Biochemist: The target is a bacterial Fibrobacter succinogenes major paralogous domain-containing protein, or possibly one domain of it: MSKNLNVGTFRNGEPIPEAKTKMQWEAAYKNEEAAWSYYNNDSANGKKYGRLYNWYAVNDPRGLATKGWHVPTDKEWETLITTLGGKGVAFSKMKSPTGFGALSGGERYYKDAGFYKKGTIGFWWSSTKNDKWNAWYRALHFGYSQAGRDNGGMNTGFSVRLVKGEQ

The starting design is a 78-residue minibinder: MRSNAELFSDPDFRRLFEEVVSGPLSPEVRRAVERIVLSGDYVKKDDPFEGYEDYEEVFRAVRAFDKALFRLREERRR

Modelled complex:
Amino acid sequence: MSKNLNVGTFRNGEPIPEAKTKMQWEAAYKNEEAAWSYYNNDSANGKKYGRLYNWYAVNDPRGLATKGWHVPTDKEWETLITTLGGKGVAFSKMKSPTGFGALSGGERYYKDAGFYKKGTIGFWWSSTKNDKWNAWYRALHFGYSQAGRDNGGMNTGFSVRLVKGEQ
Amino acid sequence: MRSNAELFSDPDFRRLFEEVVSGPLSPEVRRAVERIVLSGDYVKKDDPFEGYEDYEEVFRAVRAFDKALFRLREERRR
């Protein structure tokens, strides 16, 4: 779990569609299909920040995670936060360059398919659905001492981090 | 065409917002959320939560505005 996910293929070898334009991103939503983007559609962001995935990629039966790994559930995210010392303490540890080292990859916003918050806020999907439009995620803002927990629209582009273990 | 102020006056939006915000907001947080969202497209700001000690509450409430708008659009889609 040391980097934001940067894969363009499912476990079964099929490509995950790249959505560059607003129209492509909206089409993926309309069809409930997996999609990813580099931040600002710039592949130079991939190595450092990974890719941004809609939730349909997270939930795709073809498997976003390699064998032996999985996208964390909301409960597993909560366990991580608690294990790291709870609110405030966990956030500092997750920002540490010598530990978690996660970078704030920003988001692709559902409303305009625009890119925002790179370098400022990291957003990570969980595999846990909330309702027919929303799934749970975590957010880390470098200016604050707590990780935010919320649910958001499945057509939002967020980072993904894997945890070891079978789901 | 709708401004964010007009959305807060829409009874359907108000209902959806109250559903998704999940619990009461302190008066300070409610005023902060209204100011943030009334100023336009808050998603473009680098730090829309500046100066608020209760980041988690403000974060959740600001995102609740966004979720309510999304749900309103889905309920009204042709």

Where do they meet?

Structural biologist: The binder's fourth helix lies across the target's aromatic Tyr29, Tyr109, Tyr110, Trp133 and Tyr144, and forms salt bridges with target Lys87, Glu107, Asp131 and Asp150. A binder loop meets target Tyr116 and Lys117. All structures and outcomes here are computational estimates, not measurements.

Biochemist: The first trial swaps binder Asp47 to Ser and Tyr55 to Phe. Asp47 has no steady partner, while Tyr55 rests on target Tyr144. Is this variant predicted to be the better binder?

Structural biologist: No, predicted comparable, so the starting design remains the parent, our running best. Phe55 touches target His141, Tyr144 and Gln146, and Ser47 grazes His141. The tyrosine hydroxyl seems dispensable.

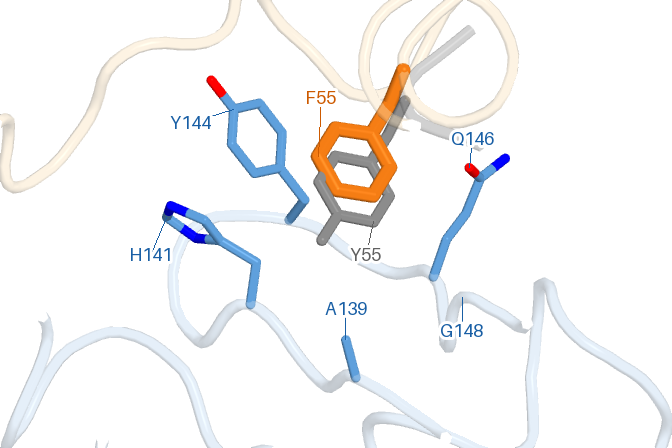
Tyr55 to Phe, with the old side chain gray, the new one orange, and target residues including His141, Tyr144 and Gln146 blue. Each close-up shows one of several predicted models, with close polar atoms joined by dashes; the text counts only contacts that most of the models share.

Biochemist: Binder Glu56 and Arg63 form salt bridges with target Lys87 and Glu107, respectively. Rate Glu56 to Leu with Arg63 to Pro: helps, hurts, or neutral?

Structural biologist: Hurts, by prediction, and no reliable binding pose emerges. Proline lacks the backbone hydrogen a helix needs, making it a plausible culprit, though neither swap is tested alone.

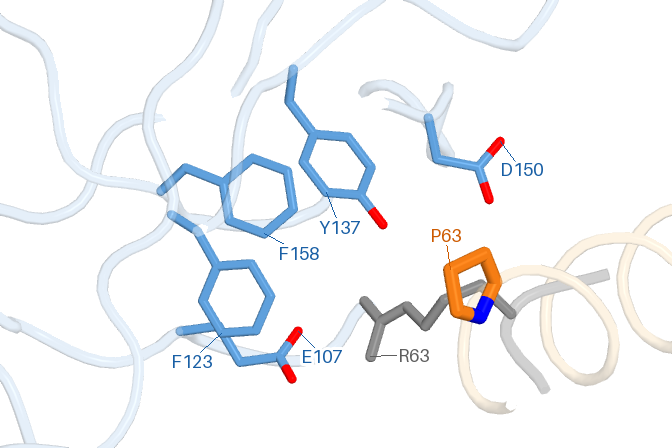
Arg63 to Pro, near target Glu107, Phe123 and Tyr137.

Biochemist: Would the binder be predicted to bind better or worse after Asp47 to Glu, Arg60 to Gln and Arg71 to Lys? Asp47 is unpartnered, Arg60 brushes target Asp150, and Arg71 pairs with target Asp131 while lying against Trp133.

Structural biologist: Worse, the prediction says, with the binder's placement uncertain. Lysine keeps the charge but may poorly replace arginine's flat guanidinium group against a tryptophan ring.

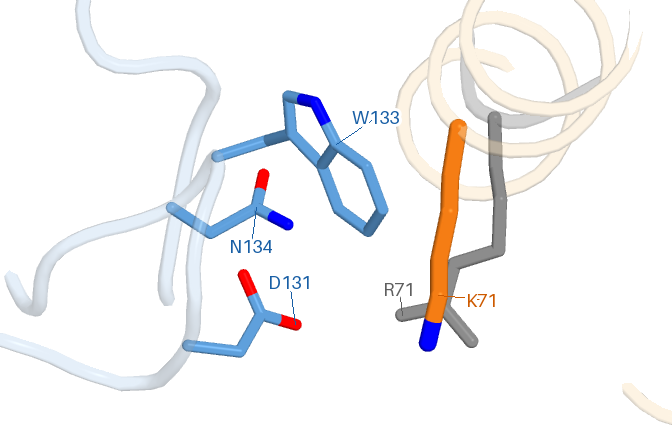
Arg71 to Lys, near target Asp131, Trp133 and Asn134.

Biochemist: I wonder how Gly23 to Gln and Tyr55 to Ala affect recognition. Binder Gly23 is in a loop with no lasting target contact, and Tyr55 meets target Tyr144.

Structural biologist: Predicted recognition improves, and this becomes the parent. Gln23 stays unengaged, and Ala55 still touches Tyr144. Binder Tyr42 now hydrogen-bonds to target Glu107 and lies against Tyr109 and Tyr116, while binder Val43 and Lys44 give up some packing. A small, helix-friendly alanine may let the binder settle differently, but Gln23 could also contribute.

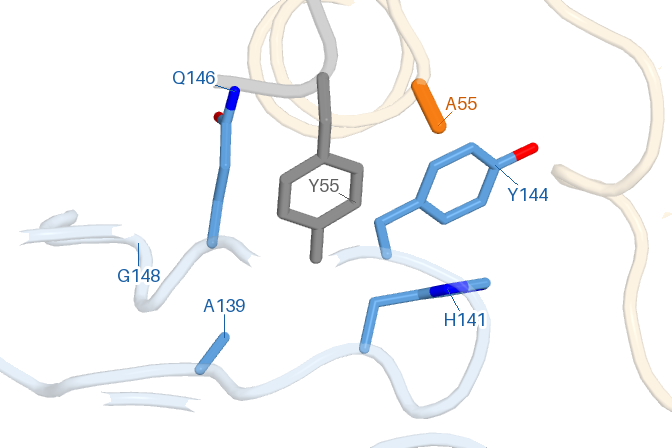
Tyr55 to Ala, near target His141, Tyr144 and Gln146.

Biochemist: Next come Ser9 to Arg, Tyr42 to Val and Phe49 to Tyr. Ser9, in the binder's first helix, has no partner. Tyr42 touches target Glu107, Tyr109, Tyr116 and Lys117, and Phe49 meets target Ile121, His141 and Tyr144. Is this predicted to bind better?

Structural biologist: No, predicted worse. Arg9 finds no partner, Val42 only skims Lys117, and Tyr49 rests on Tyr144 without Ile121 or His141. Lost packing at either loop position could explain it.

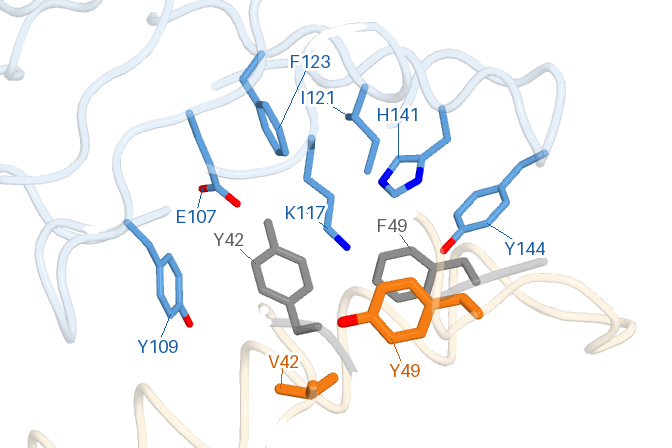
Tyr42 to Val and Phe49 to Tyr, near target Tyr109, Lys117, His141 and Tyr144.

Biochemist: How do you rate Val43 to Phe, Phe49 to Val and Lys67 to His? Val43 touches target Tyr116, Phe49 covers target Ile121 and His141, and Lys67 bonds with target Asp150 and Asn151.

Structural biologist: They are predicted to hurt, leaving no dependable pose. Histidine is shorter than lysine and mostly uncharged, so it probably forfeits the Asp150 salt bridge. The reshaped loop may also fit poorly.

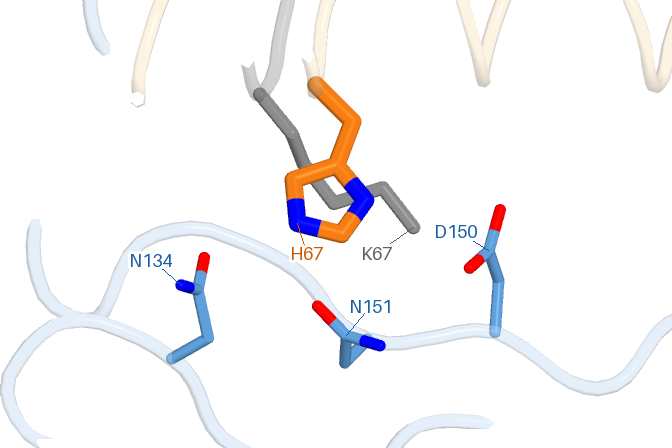
Lys67 to His, near target Asn134, Asp150 and Asn151.

Biochemist: Binder Leu69 leans on target Lys111, while Glu74 hydrogen-bonds to target Tyr29 and touches Trp133. Better or worse after Leu69 to Met and Glu74 to Arg?

Structural biologist: Far worse, as computed, with no trustworthy placement. Reversing the charge near binder Arg71 might disturb the packing around Trp133, although methionine's share is unknown.

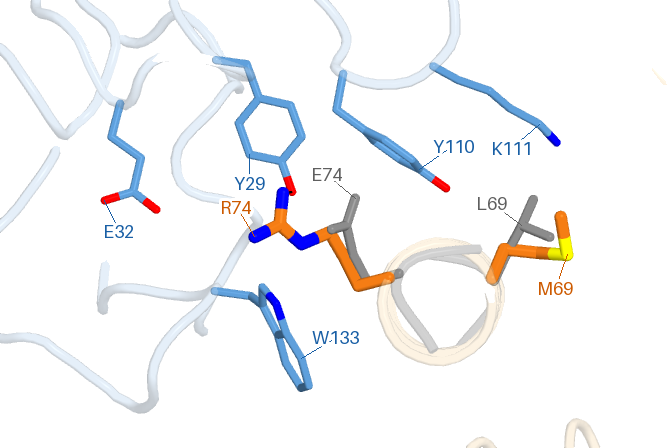
Glu74 to Arg and Leu69 to Met, near target Tyr29, Lys111 and Trp133.

Biochemist: What happens to recognition with Tyr42 to His, Phe49 to Leu and Arg71 to Tyr? The two old rings sit against the target's Tyr109 and His141 patches, and the arginine engages target Asp131 and Trp133.

Structural biologist: Predicted recognition suffers, and the pose is unresolved. Tyrosine cannot replace the salt bridge to Asp131, and the smaller loop residues may cover their patches less well.

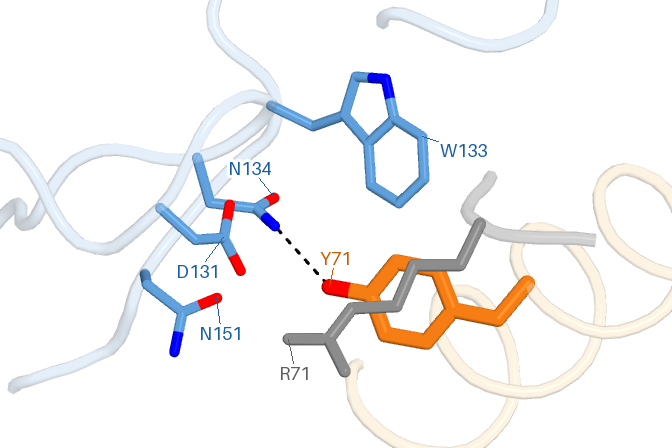
Arg71 to Tyr, near target Asp131 and Trp133.

Biochemist: Take Phe49 to Asp, Glu56 to Gln and Lys67 to Glu. Their target partners in the parent include Ile121, Lys87 and Asp150, respectively. Is this variant predicted to be better?

Structural biologist: No, predicted far worse, with no credible pose. Glu67 would likely repel Asp150, and Asp49 would bring charge to a hydrophobic contact. Either could be costly.

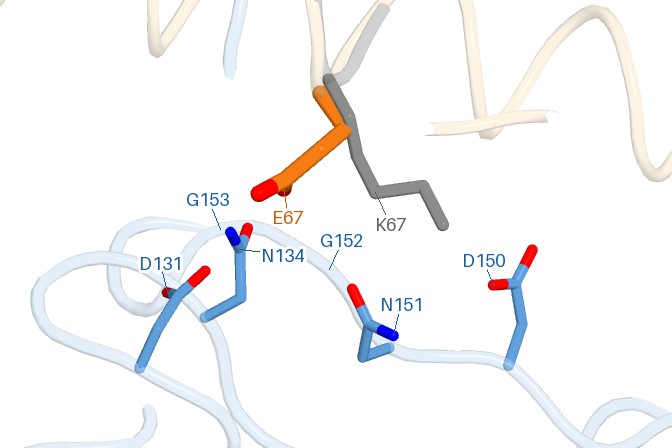
Lys67 to Glu, overlaid on the parent's pose near target Asp131, Asp150 and Asn151.

Biochemist: Rate the loop swaps Tyr42 to Val, Lys44 to Pro and Pro48 to Ala. Tyr42 spans target Glu107, Tyr109, Tyr116 and Lys117, Lys44 has no stable contact, and Pro48 touches target Lys117.

Structural biologist: They help greatly in the prediction, giving a new parent. Val42 nestles against target Tyr109, Lys111, Asp112 and Tyr116, while Ala48 has no steady contact. Target Lys117 gains a backbone hydrogen bond with binder Pro44, packing from Val43 and a salt bridge with Asp46, though binder Lys45 and Asp47 lose contacts. The same valine hardly reaches the target in the fifth trial, so relocating the proline plausibly reshapes the loop to seat it. The credit belongs to the combination.

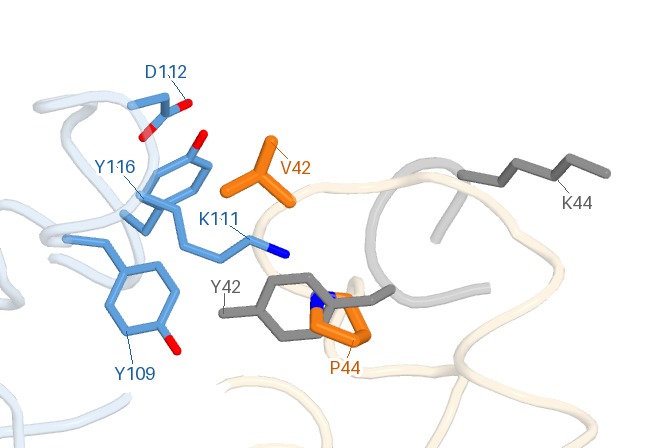
Tyr42 to Val and Lys44 to Pro, with the old binder overlaid on the new pose near target Tyr109, Lys111, Asp112 and Tyr116.

Biochemist: Would predicted binding be better or worse after Phe59 to Pro, Phe70 to Gln and Arg71 to Lys? Phe59 sits against target Ile121, Phe123 and His141. The other two contact target Trp133, with Arg71 also bridging to Asp131.

Structural biologist: Much worse, by prediction, and the binder cannot be placed reliably. Removing two aromatic rings while putting proline in the helix probably damages both packing and shape.

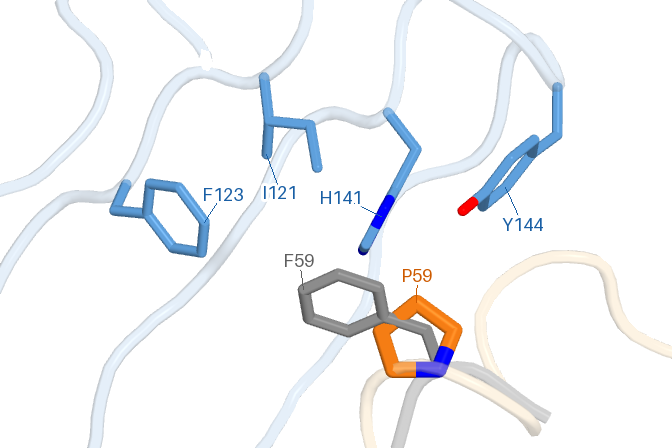
Phe59 to Pro, overlaid on the parent's pose near target Ile121, Phe123 and His141.

Biochemist: Help me understand how Glu53 to Val, Ala55 to Ser and Phe70 to Leu affect recognition. Glu53 grazes target Gln146, Ala55 meets target Tyr144, and Phe70 lies on target Trp133.

Structural biologist: Modelled recognition suffers badly, with no clear pose. Leucine is hydrophobic but may miss the broad contact a ring makes with tryptophan. Serine, less suited to helices than alanine, could add to the loss.

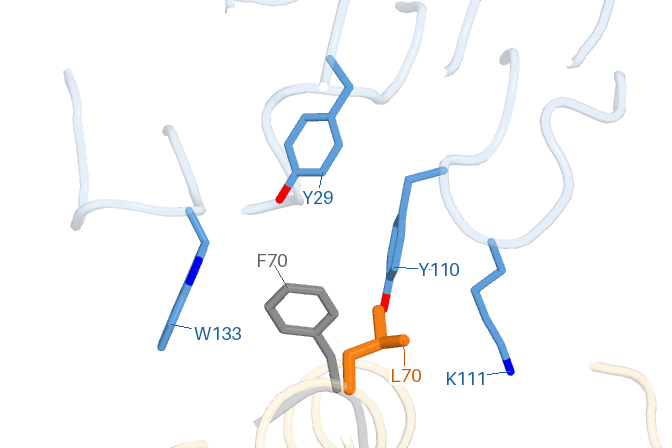
Phe70 to Leu, overlaid on the parent's pose near target Tyr29, Tyr110 and Trp133.

Biochemist: Now Arg63 to Ala accompanies Phe70 to Leu. Arg63 pairs with target Glu107 and touches Tyr109, while Phe70 meets target Trp133. Is this predicted to be the better binder?

Structural biologist: No, predicted far worse, again without a reliable pose. Suspicion of the leucine grows, but alanine also removes a salt bridge, so the causes remain entangled.

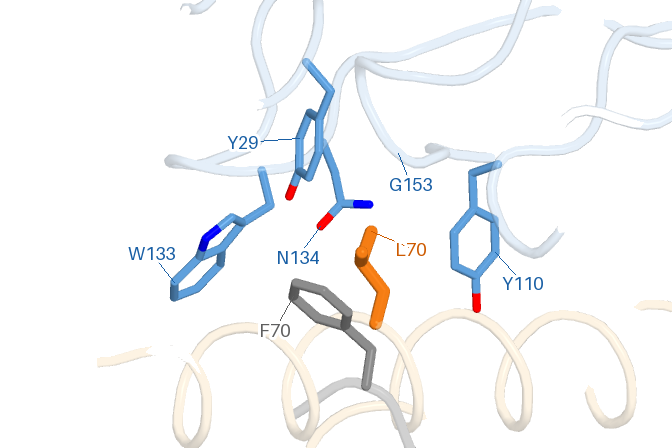
Phe70 to Leu, near target Tyr110, Trp133 and Asn134.

Biochemist: Phe59 to Tyr, Arg63 to Pro and Glu74 to Asp: helps, hurts, or neutral? The old residues meet the target's Phe123 patch, Glu107 and Trp133, respectively.

Structural biologist: Hurts severely, as modelled, and the contacts cannot be read with confidence. Proline probably distorts the helix besides removing the salt bridge, so little can be inferred about the two gentler swaps.

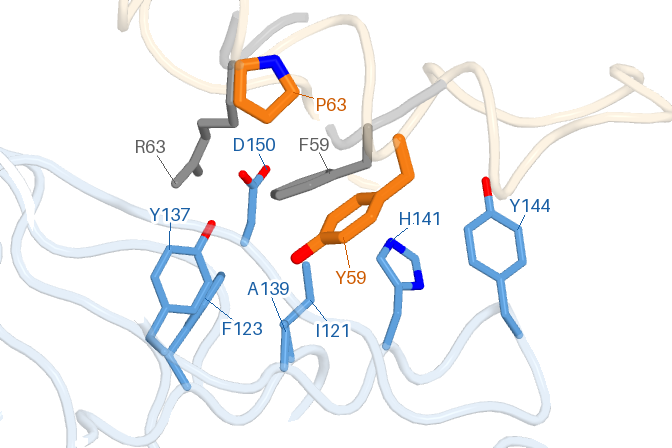
Phe59 to Tyr and Arg63 to Pro, near target Ile121, Phe123 and Tyr137.

Biochemist: Better or worse after Glu56 to Ser, Asp66 to Glu and Lys67 to Asn? Glu56 contacts target Lys87, His141, Gln146 and Gly148. Asp66 bonds with target Tyr109, Tyr110 and Lys111, and Lys67 with target Asp150 and Asn151.

Structural biologist: Far worse is the prediction. Ser56 holds only Gln146. Glu66 keeps Tyr110 and Lys111 but loses Tyr109, and Asn67 bonds with target Tyr110 and Asn134 instead of its old partners. Losing the Asp150 salt bridge and the Tyr109 hydrogen bond may matter, as may serine's shorter reach.

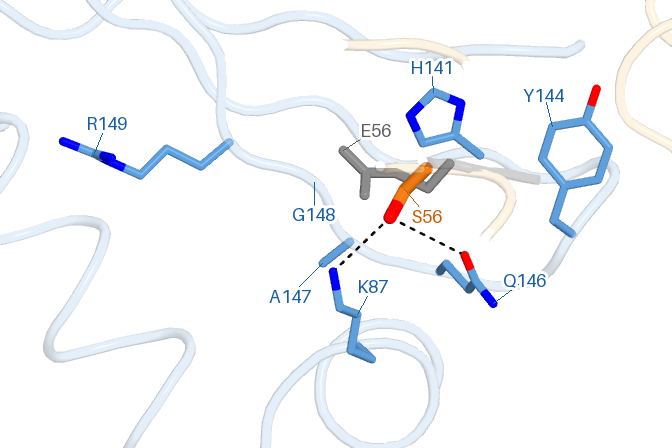
Glu56 to Ser, near target Lys87, His141 and Gln146.

Biochemist: I wonder what Glu53 to Lys and Glu56 to Gln do to recognition. Glu53 just brushes target Gln146, while Glu56 pairs with target Lys87 and lies against His141, Gln146 and Gly148.

Structural biologist: Predicted recognition looks essentially the same, so the parent stays. Lys53 has no steady partner, and Gln56 hydrogen-bonds to His141 and touches Gly148. The salt bridge goes, but so does a close approach between the positive charges of binder Arg60 and target Lys87, which may compensate.

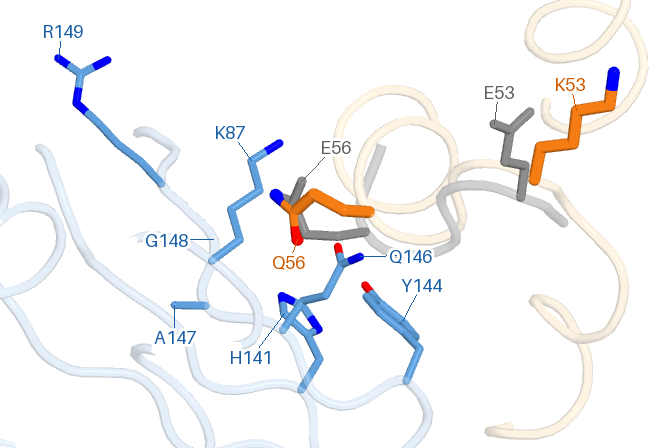
Glu56 to Gln and Glu53 to Lys, near target Lys87, His141, Gln146 and Gly148.

Biochemist: Which design comes out best overall?

Structural biologist: The tenth trial's, carrying Gly23 to Gln, Tyr42 to Val, Lys44 to Pro, Pro48 to Ala and Tyr55 to Ala. It has a confidently modelled interface and is predicted to be far better than the start: MRSNAELFSDPDFRRLFEEVVSQPLSPEVRRAVERIVLSGDVVPKDDAFEGYEDAEEVFRAVRAFDKALFRLREERRR

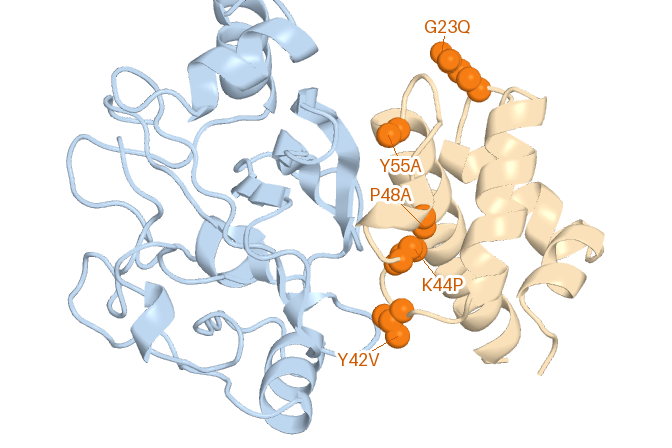
The whole final complex, with the target pale blue, the binder pale orange, and side chains that differ from the start as orange spheres.

Biochemist: What does this target want from a binder?

Structural biologist: The predictions favor an unbroken helix presenting aromatic rings among matched charges, though the swaps come in groups and individual roles are inferred. Binder Phe59 covers target Ile121, Phe123 and His141, while binder Phe70, Arg71 and Glu74 gather around target Trp133. Binder Arg63, Lys67 and Arg71 supply positive charge to target Glu107, Asp150 and Asp131, and binder Asp66 suits target Tyr109 and Lys111.

They also favor a small alanine at binder position 55, Phe49 beside it on target Tyr144, and Val42 together with Pro44 and Ala48 in the loop facing target Tyr116 and Lys117. Binder position 56 appears to accept glutamate or glutamine. The changes to avoid are proline within the helix, loss of the rings at binder positions 59 and 70, and removal or reversal of the positive charges at 63, 67 and 71.